# Fitting a minibinder to a NIPSNAP family protein

A strand-borne tyrosine marks the binding site on this target, a NIPSNAP family protein from Pseudomonadota. It shares the surface with nonpolar side chains and several arginines.

Target sequence: MLYDVRTYTCRAGTLKKHLSLYAQSGFDIQRHHLGEPLAYLQTETGNVNSYTHIWIYQNAADREQRRATLQRDPKWQDYLMESAQAGYLLSQETRLMVPTSFFKP

Starting minibinder, 71 residues: SIDFAALTAAEADAEMEKGLDRLREQIASGSLTEESVKEIFAFYVEGAAVSNNFLLDLEAMRLISDWRKRQ

A model of the two together, with the target as the first chain:
Amino acid sequence: MLYDVRTYTCRAGTLKKHLSLYAQSGFDIQRHHLGEPLAYLQTETGNVNSYTHIWIYQNAADREQRRATLQRDPKWQDYLMESAQAGYLLSQETRLMVPTSFFKP
Amino acid sequence: SIDFAALTAAEADAEMEKGLDRLREQIASGSLTEESVKEIFAFYVEGAAVSNNFLLDLEAMRLISDWRKRQ
Repeated sequence: MLYDVRTYTCRAGTLKKHLSLYAQSGFDIQRHHLGEPLAYLQTETGNVNSYTHIWIYQNAADREQRRATLQRDPKWQDYLMESAQAGYLLSQETRLMVPTSFFKP
Repeated sequence: SIDFAALTAAEADAEMEKGLDRLREQIASGSLTEESVKEIFAFYVEGAAVSNNFLLDLEAMRLISDWRKRQ
């Protein structure tokens, strides 16, 4: 299993606006193509303008295939354009990770 | 033409950054058209499937959106 761990930082004061836009326009479409996320969390302490979401794939090929179907969906393309126009997102950090041998979530 | 499926995520990110440079040049020179935008969308669809950097895709969309407002 391959875990895609993504942390996004929003412009100060825009996290709630971004998450509302995503919840309304992006989440259901992304979930339809990628499956249920393992987690979708906003930062409680530390960089409070950030959130982390984690997606699970069988392997890199599965990730590539499911992301390709997502990118071809016009509803996702509409969300991307709306998000780009809103300008809430500033940066991202991503890590592709695998489970340890002693614990598999 | 780029075969994104043969690239690593880091290589895909690099190609998408080069794509942003080309897009900026086309905007600055006035050579960008809606037909070339279709090719750019196809390029970013393929790259985004492999890429780790979602913001490269968003920046391309922002540049196209700003260009369309000026047309």

All structures and effects on binding described here are computational judgments of a modelled interface, not measurements. Each candidate is made from the running best and compared with it.

## Helix 3 and the nonpolar surface

The first candidate carries Phe54Gln, in binder helix 3. Phe54 rests against the target's Tyr8, Trp76, Leu80 and Leu89 and makes a backbone hydrogen bond with its Gln92. Next to the running best, this variant is predicted to bind far worse, and it is dropped. No reliable bound arrangement emerges, probably because a polar amide suits these largely nonpolar neighbors poorly.

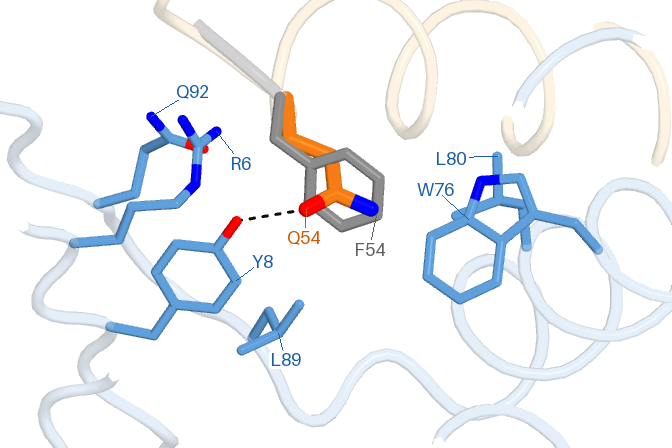
Phe54Gln, with the old side chain gray, the new one orange, and target residues including Tyr8, Trp76 and Leu80 blue. In every panel, a dashed line is a polar contact in that particular model; the text goes by what most predictions agree on, which may be fewer bonds.

Here Leu58Met is examined, one turn along, where leucine touches target Leu80, Ala84 and Leu89. Predicted binding is diminished, so leucine stays. The variant's placement is uncertain. Methionine is also nonpolar, but its longer, more flexible chain may fit this patch less snugly.

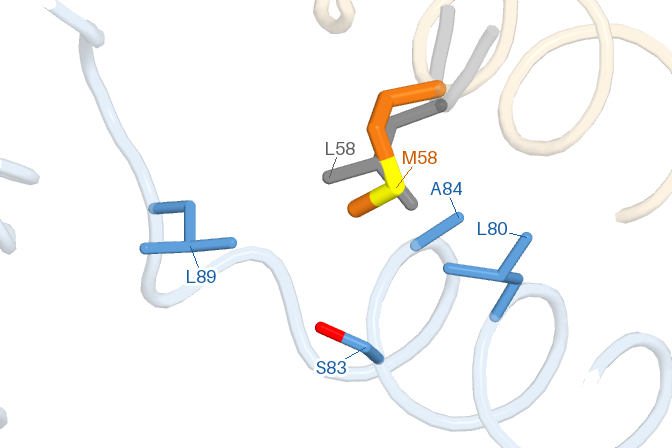
Leu58Met beside target Leu80, Ala84 and Leu89.

Met61Phe replaces a binder side chain lying against target Met81. Should it be adopted, the target is expected to be held more weakly, so it is set aside. The complex cannot be modelled with confidence; a rigid ring may adapt to Met81 less readily than methionine does.

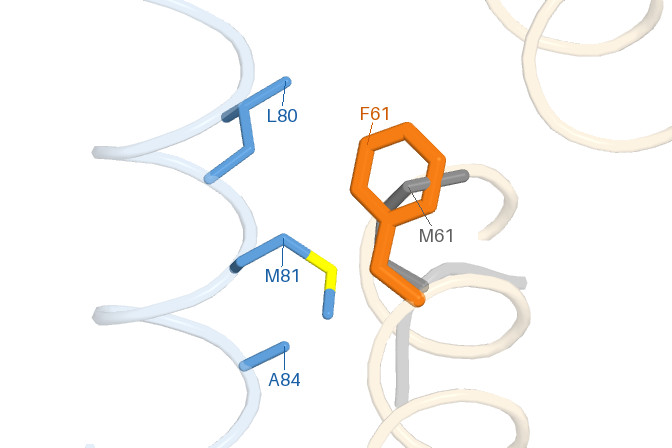
Met61Phe beside target Leu80, Met81 and Ala84.

Asp57Tyr alters an aspartate that only grazes target Gln71 and Leu80. Within this binder, the change decreases predicted affinity and is not kept. No dependable pose results, and the aspartate's sparse contacts do not explain the loss.

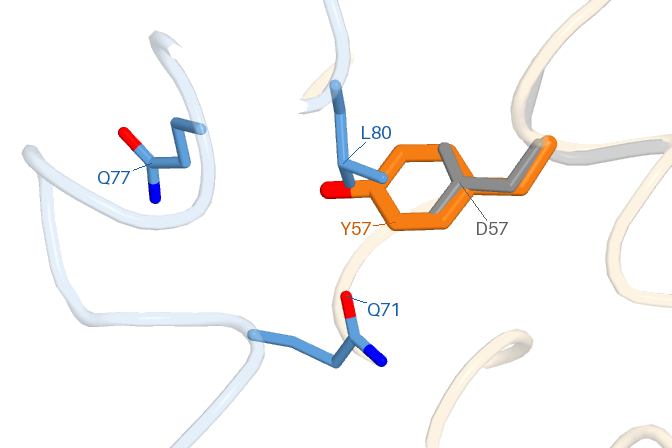
Asp57Tyr beside target Gln71, Gln77 and Leu80.

Leu58Glu returns to the leucine that meets target Leu80, Ala84 and Leu89. If the binder is edited this way, it is predicted to bind less strongly, and leucine again stays. The bound geometry is unresolved, but burying a carboxylate against nonpolar residues would plausibly strip it of water without supplying a partner.

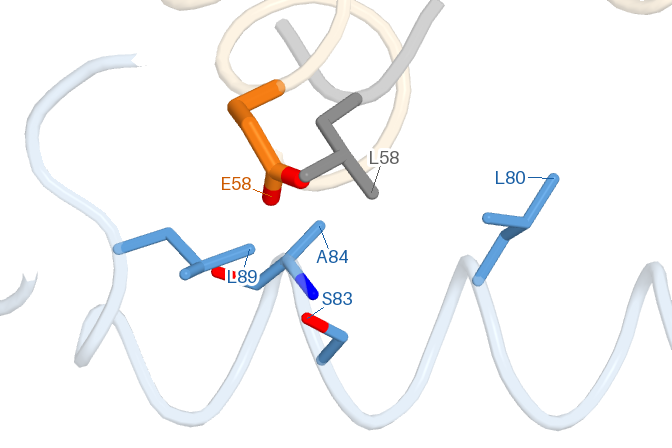
Leu58Glu beside target Leu80, Ala84 and Leu89.

Binder Leu55 lies along target Leu89, Ser91 and Gln92, with a backbone hydrogen bond to the last. Leu55Val in the binder greatly weakens computed binding and is discarded. The model finds no convincing placement, perhaps because the shorter valine cannot cover the same surface.

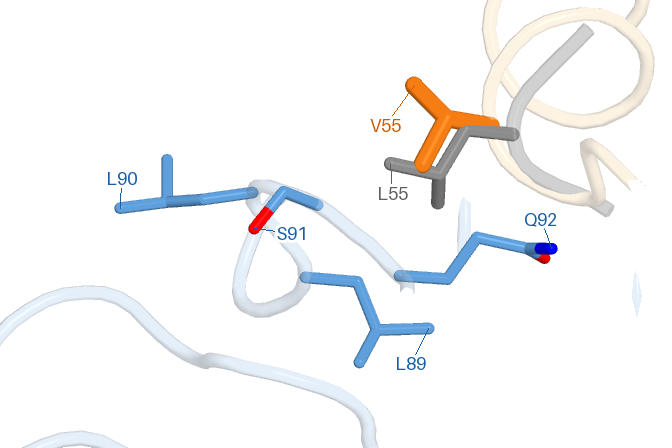
Leu55Val beside target Leu89, Leu90, Ser91 and Gln92.

Phe54Val exchanges the ring that contacts target Tyr8, Trp76, Leu80 and Leu89 for a small branched side chain. Next to the running best, this variant binds better in the prediction and is carried forward. Val54 keeps the Tyr8 contact and the backbone hydrogen bond to target Gln92 but gives up the other packing. Binder Leu55 also loses its Leu89 contact and its backbone bond to Gln92. The contacts alone do not explain the gain; a compact nonpolar residue may let the helix seat more comfortably.

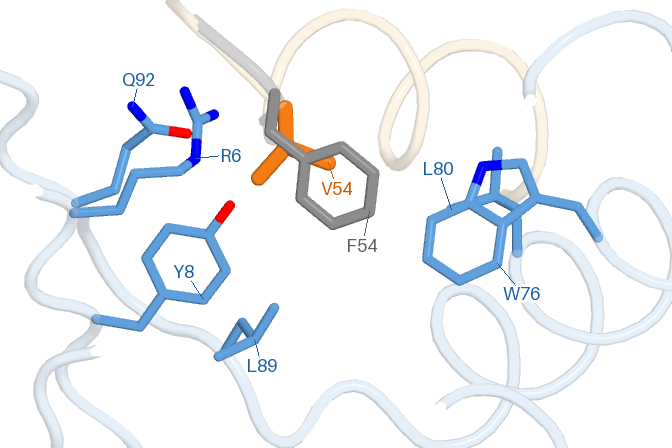
Phe54Val beside target Tyr8, Trp76, Leu80, Leu89 and Gln92.

Here Asp57Tyr is examined with Val54 in place, where the aspartate merely brushes target Gln71. Predicted binding is enhanced, and Phe54Val+Asp57Tyr becomes the running best. Tyr57 lies against target Leu80. Binder Leu55 regains Leu89 but stops packing against Gln92, and binder Ser51 loses a backbone hydrogen bond to target Arg63. The same substitution was unfavorable alongside Phe54, which also touched Leu80, so removing that ring may have made room for this one.

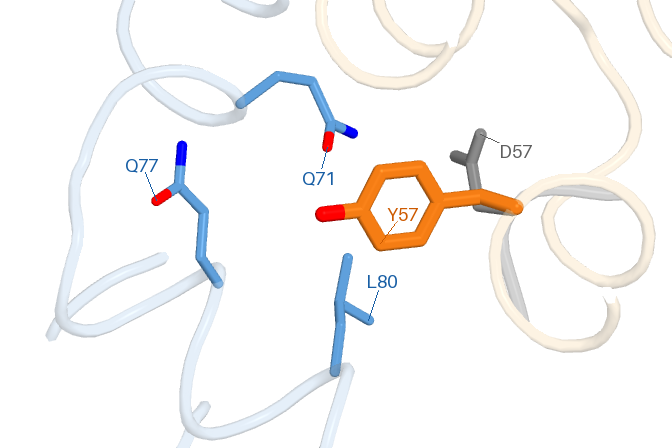
Asp57Tyr near target Gln71, Gln77 and Leu80.

Val54Tyr replaces a valine that now touches target Tyr8 and Gln92 and retains its backbone bond to Gln92. Should it be adopted, the target is predicted to be held far more weakly, so valine remains. The variant has no trustworthy pose. Tyrosine probably brings both too much bulk and a hydroxyl that is costly to bury.

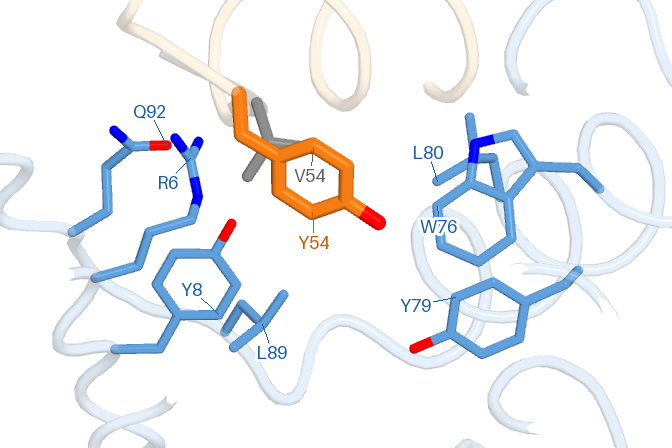
Val54Tyr among target Tyr8, Trp76, Tyr79 and Leu80.

## The binder loop and the target strands

Leu55Gln puts an amide where leucine meets target Leu89 and Ser91. Within the binder, this change sharply decreases computed affinity and is rejected. The placement becomes unreliable. Glutamine has ample reach, which suggests that this position needs nonpolar character as well as length.

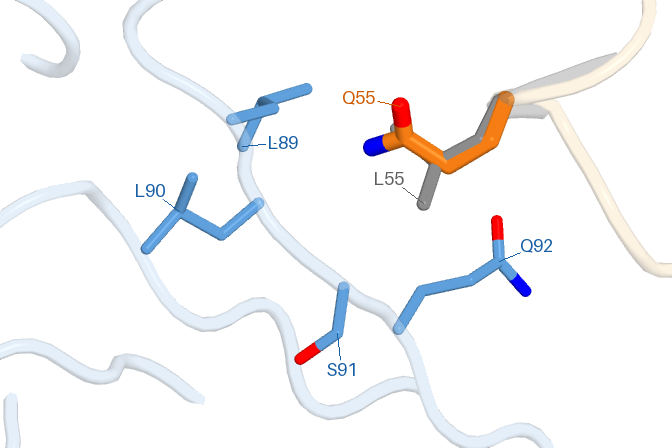
Leu55Gln, laid onto the earlier design's pose, beside target Leu89, Ser91 and Gln92.

Ser51Tyr falls in the loop between binder helices 2 and 3, where serine makes a backbone hydrogen bond with target Arg67. If so edited, the binder is expected to bind much less strongly, and serine is retained. No clear binding mode appears. A backbone bond does not itself require serine, so the cause may be a change in the loop's preferred shape.

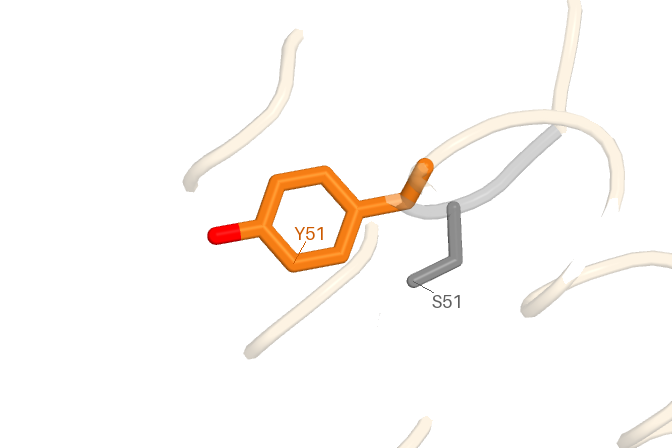
Ser51Tyr, with no target residue close enough to be drawn.

Leu55Ile moves the branch point of the side chain touching target Leu89 and Ser91. This substitution leaves predicted binding about as it is, and the running best keeps leucine. Ile55 holds both contacts and adds target Gln92, while binder Leu58 picks up Leu89, to no evident advantage. Taken with valine and glutamine, this suggests that size and hydrophobicity matter more here than branching.

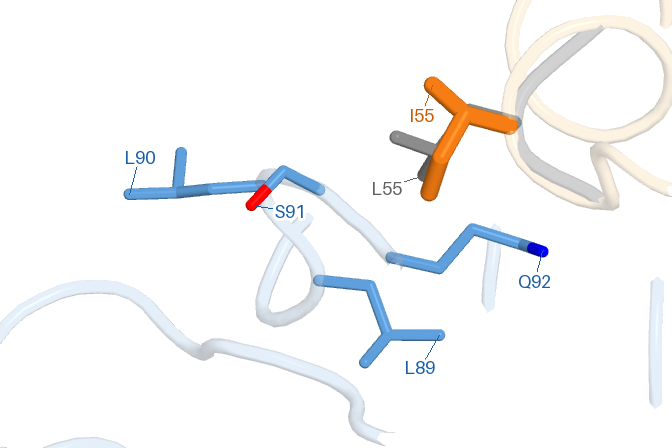
Leu55Ile beside target Leu89, Leu90, Ser91 and Gln92.

## The loop, helix 2 and the target's arginines

Asn52His changes a loop residue that hydrogen bonds to target Arg63, makes backbone bonds with Gln92 and Thr94, and rests against Thr94. Next to the running best, the variant is modelled as binding worse and is dropped. His52 preserves the hydrogen bonds but leans on target Leu96 instead of Thr94. The larger ring may fit less well beside Arg63, though the contacts change too little to be sure.

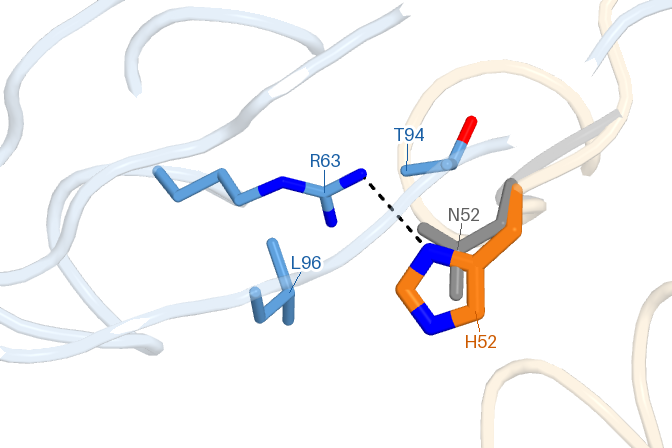
Asn52His beside target Arg63, Thr94 and Leu96.

Here Ala49Tyr is examined, in binder helix 2, where alanine touches target Ala68 and forms a backbone hydrogen bond with Arg67. Predicted binding is greatly diminished, so alanine stays. The binder cannot be placed confidently, probably because the two helices approach too closely to admit an aromatic ring.

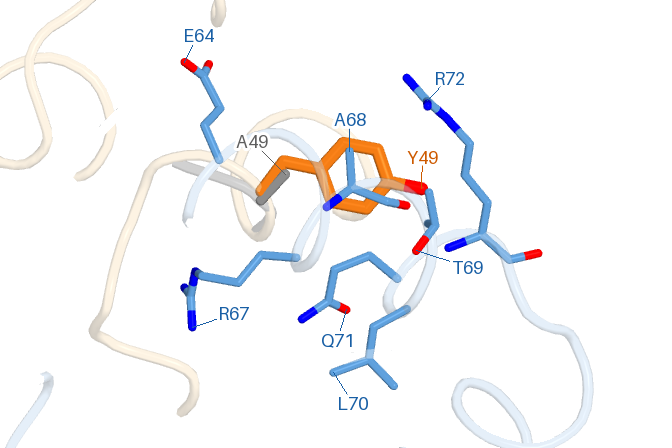
Ala49Tyr, laid onto the earlier design's pose, near target Arg67, Ala68 and Gln71.

Asn52Asp swaps an amide for a carboxylate in the residue bonded to target Arg63, Gln92 and Thr94. With it adopted, the target is expected to be held more tightly, and it joins the running best. Asp52 forms a salt bridge with Arg63, keeps the Gln92 and Thr94 contacts, and adds a backbone hydrogen bond with target Arg6. Binder Leu55 also reaches target Leu90. Unlike histidine, aspartate preserves asparagine's shape while complementing the nearby positive charge, which likely accounts for the gain.

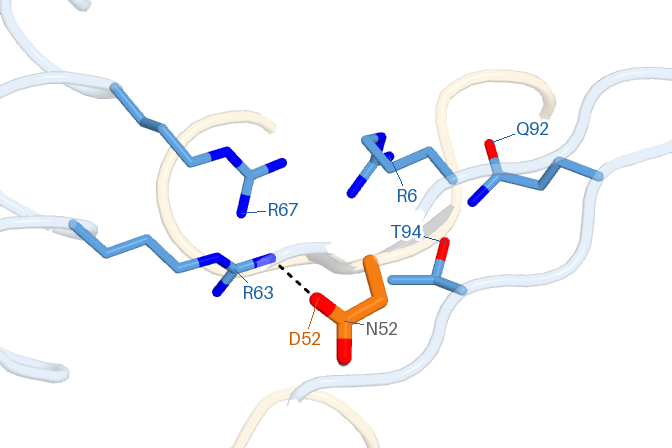
Asn52Asp among target Arg6, Arg63, Arg67, Gln92 and Thr94.

Binder Ala48, in helix 2, touches target Gln71 and makes a backbone hydrogen bond with Arg67. Ala48Gly in the binder strengthens computed binding and is kept. Gly48 makes only glancing contact with either residue, and binder Asp52 loses its backbone bond to target Thr94. These losses do not explain the improvement, although glycine might let the end of the helix relax.

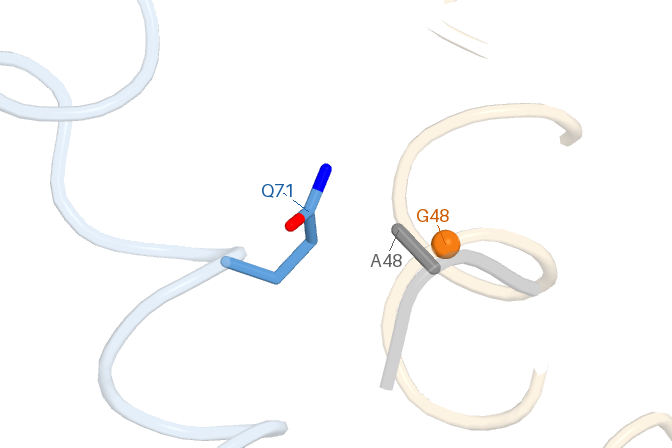
Ala48Gly beside target Gln71.

## The whole interface

The overall best design is Ala48Gly+Asn52Asp+Phe54Val+Asp57Tyr. It is predicted to bind far better than the starting design, and its interface is modelled with confidence.

Final sequence: SIDFAALTAAEADAEMEKGLDRLREQIASGSLTEESVKEIFAFYVEGGAVSDNVLLYLEAMRLISDWRKRQ

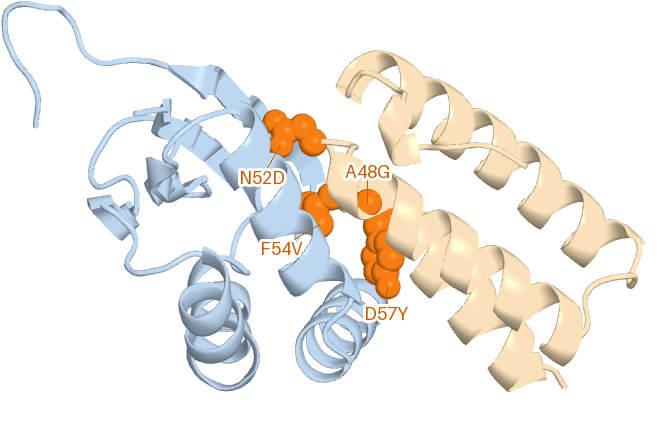
The final complex, with the target pale blue, the binder pale orange, and side chains that differ from the start as orange spheres.

The predictions favor a binder that offers a small acidic residue to the target's arginines and well-sized nonpolar residues to the adjoining surface. In the final model, binder Asp52 forms salt bridges with target Arg6, Arg63 and Arg67, while binder residues 51, 52 and 54 make backbone hydrogen bonds across the interface.

Along helix 3, the predictions favor compact valine at 54 against target Tyr8, leucine or isoleucine at 55 beside target Leu89 and Ser91, leucine at 58 on target Leu80 and Ala84, and methionine at 61 on target Met81. Tyrosine at 57, against Leu80, is favored with Val54 but not with Phe54. Helix 2 does best with small residues, glycine at 48 and alanine at 49. Binder Glu46 also pairs with target Arg72, and binder Ser65 with target Gln85, though no candidate tests these contacts.

The predictions disfavor glutamine at 54 or 55, valine at 55, methionine or glutamate at 58, histidine at 52, phenylalanine at 61, and tyrosine at 49, 51 or 54.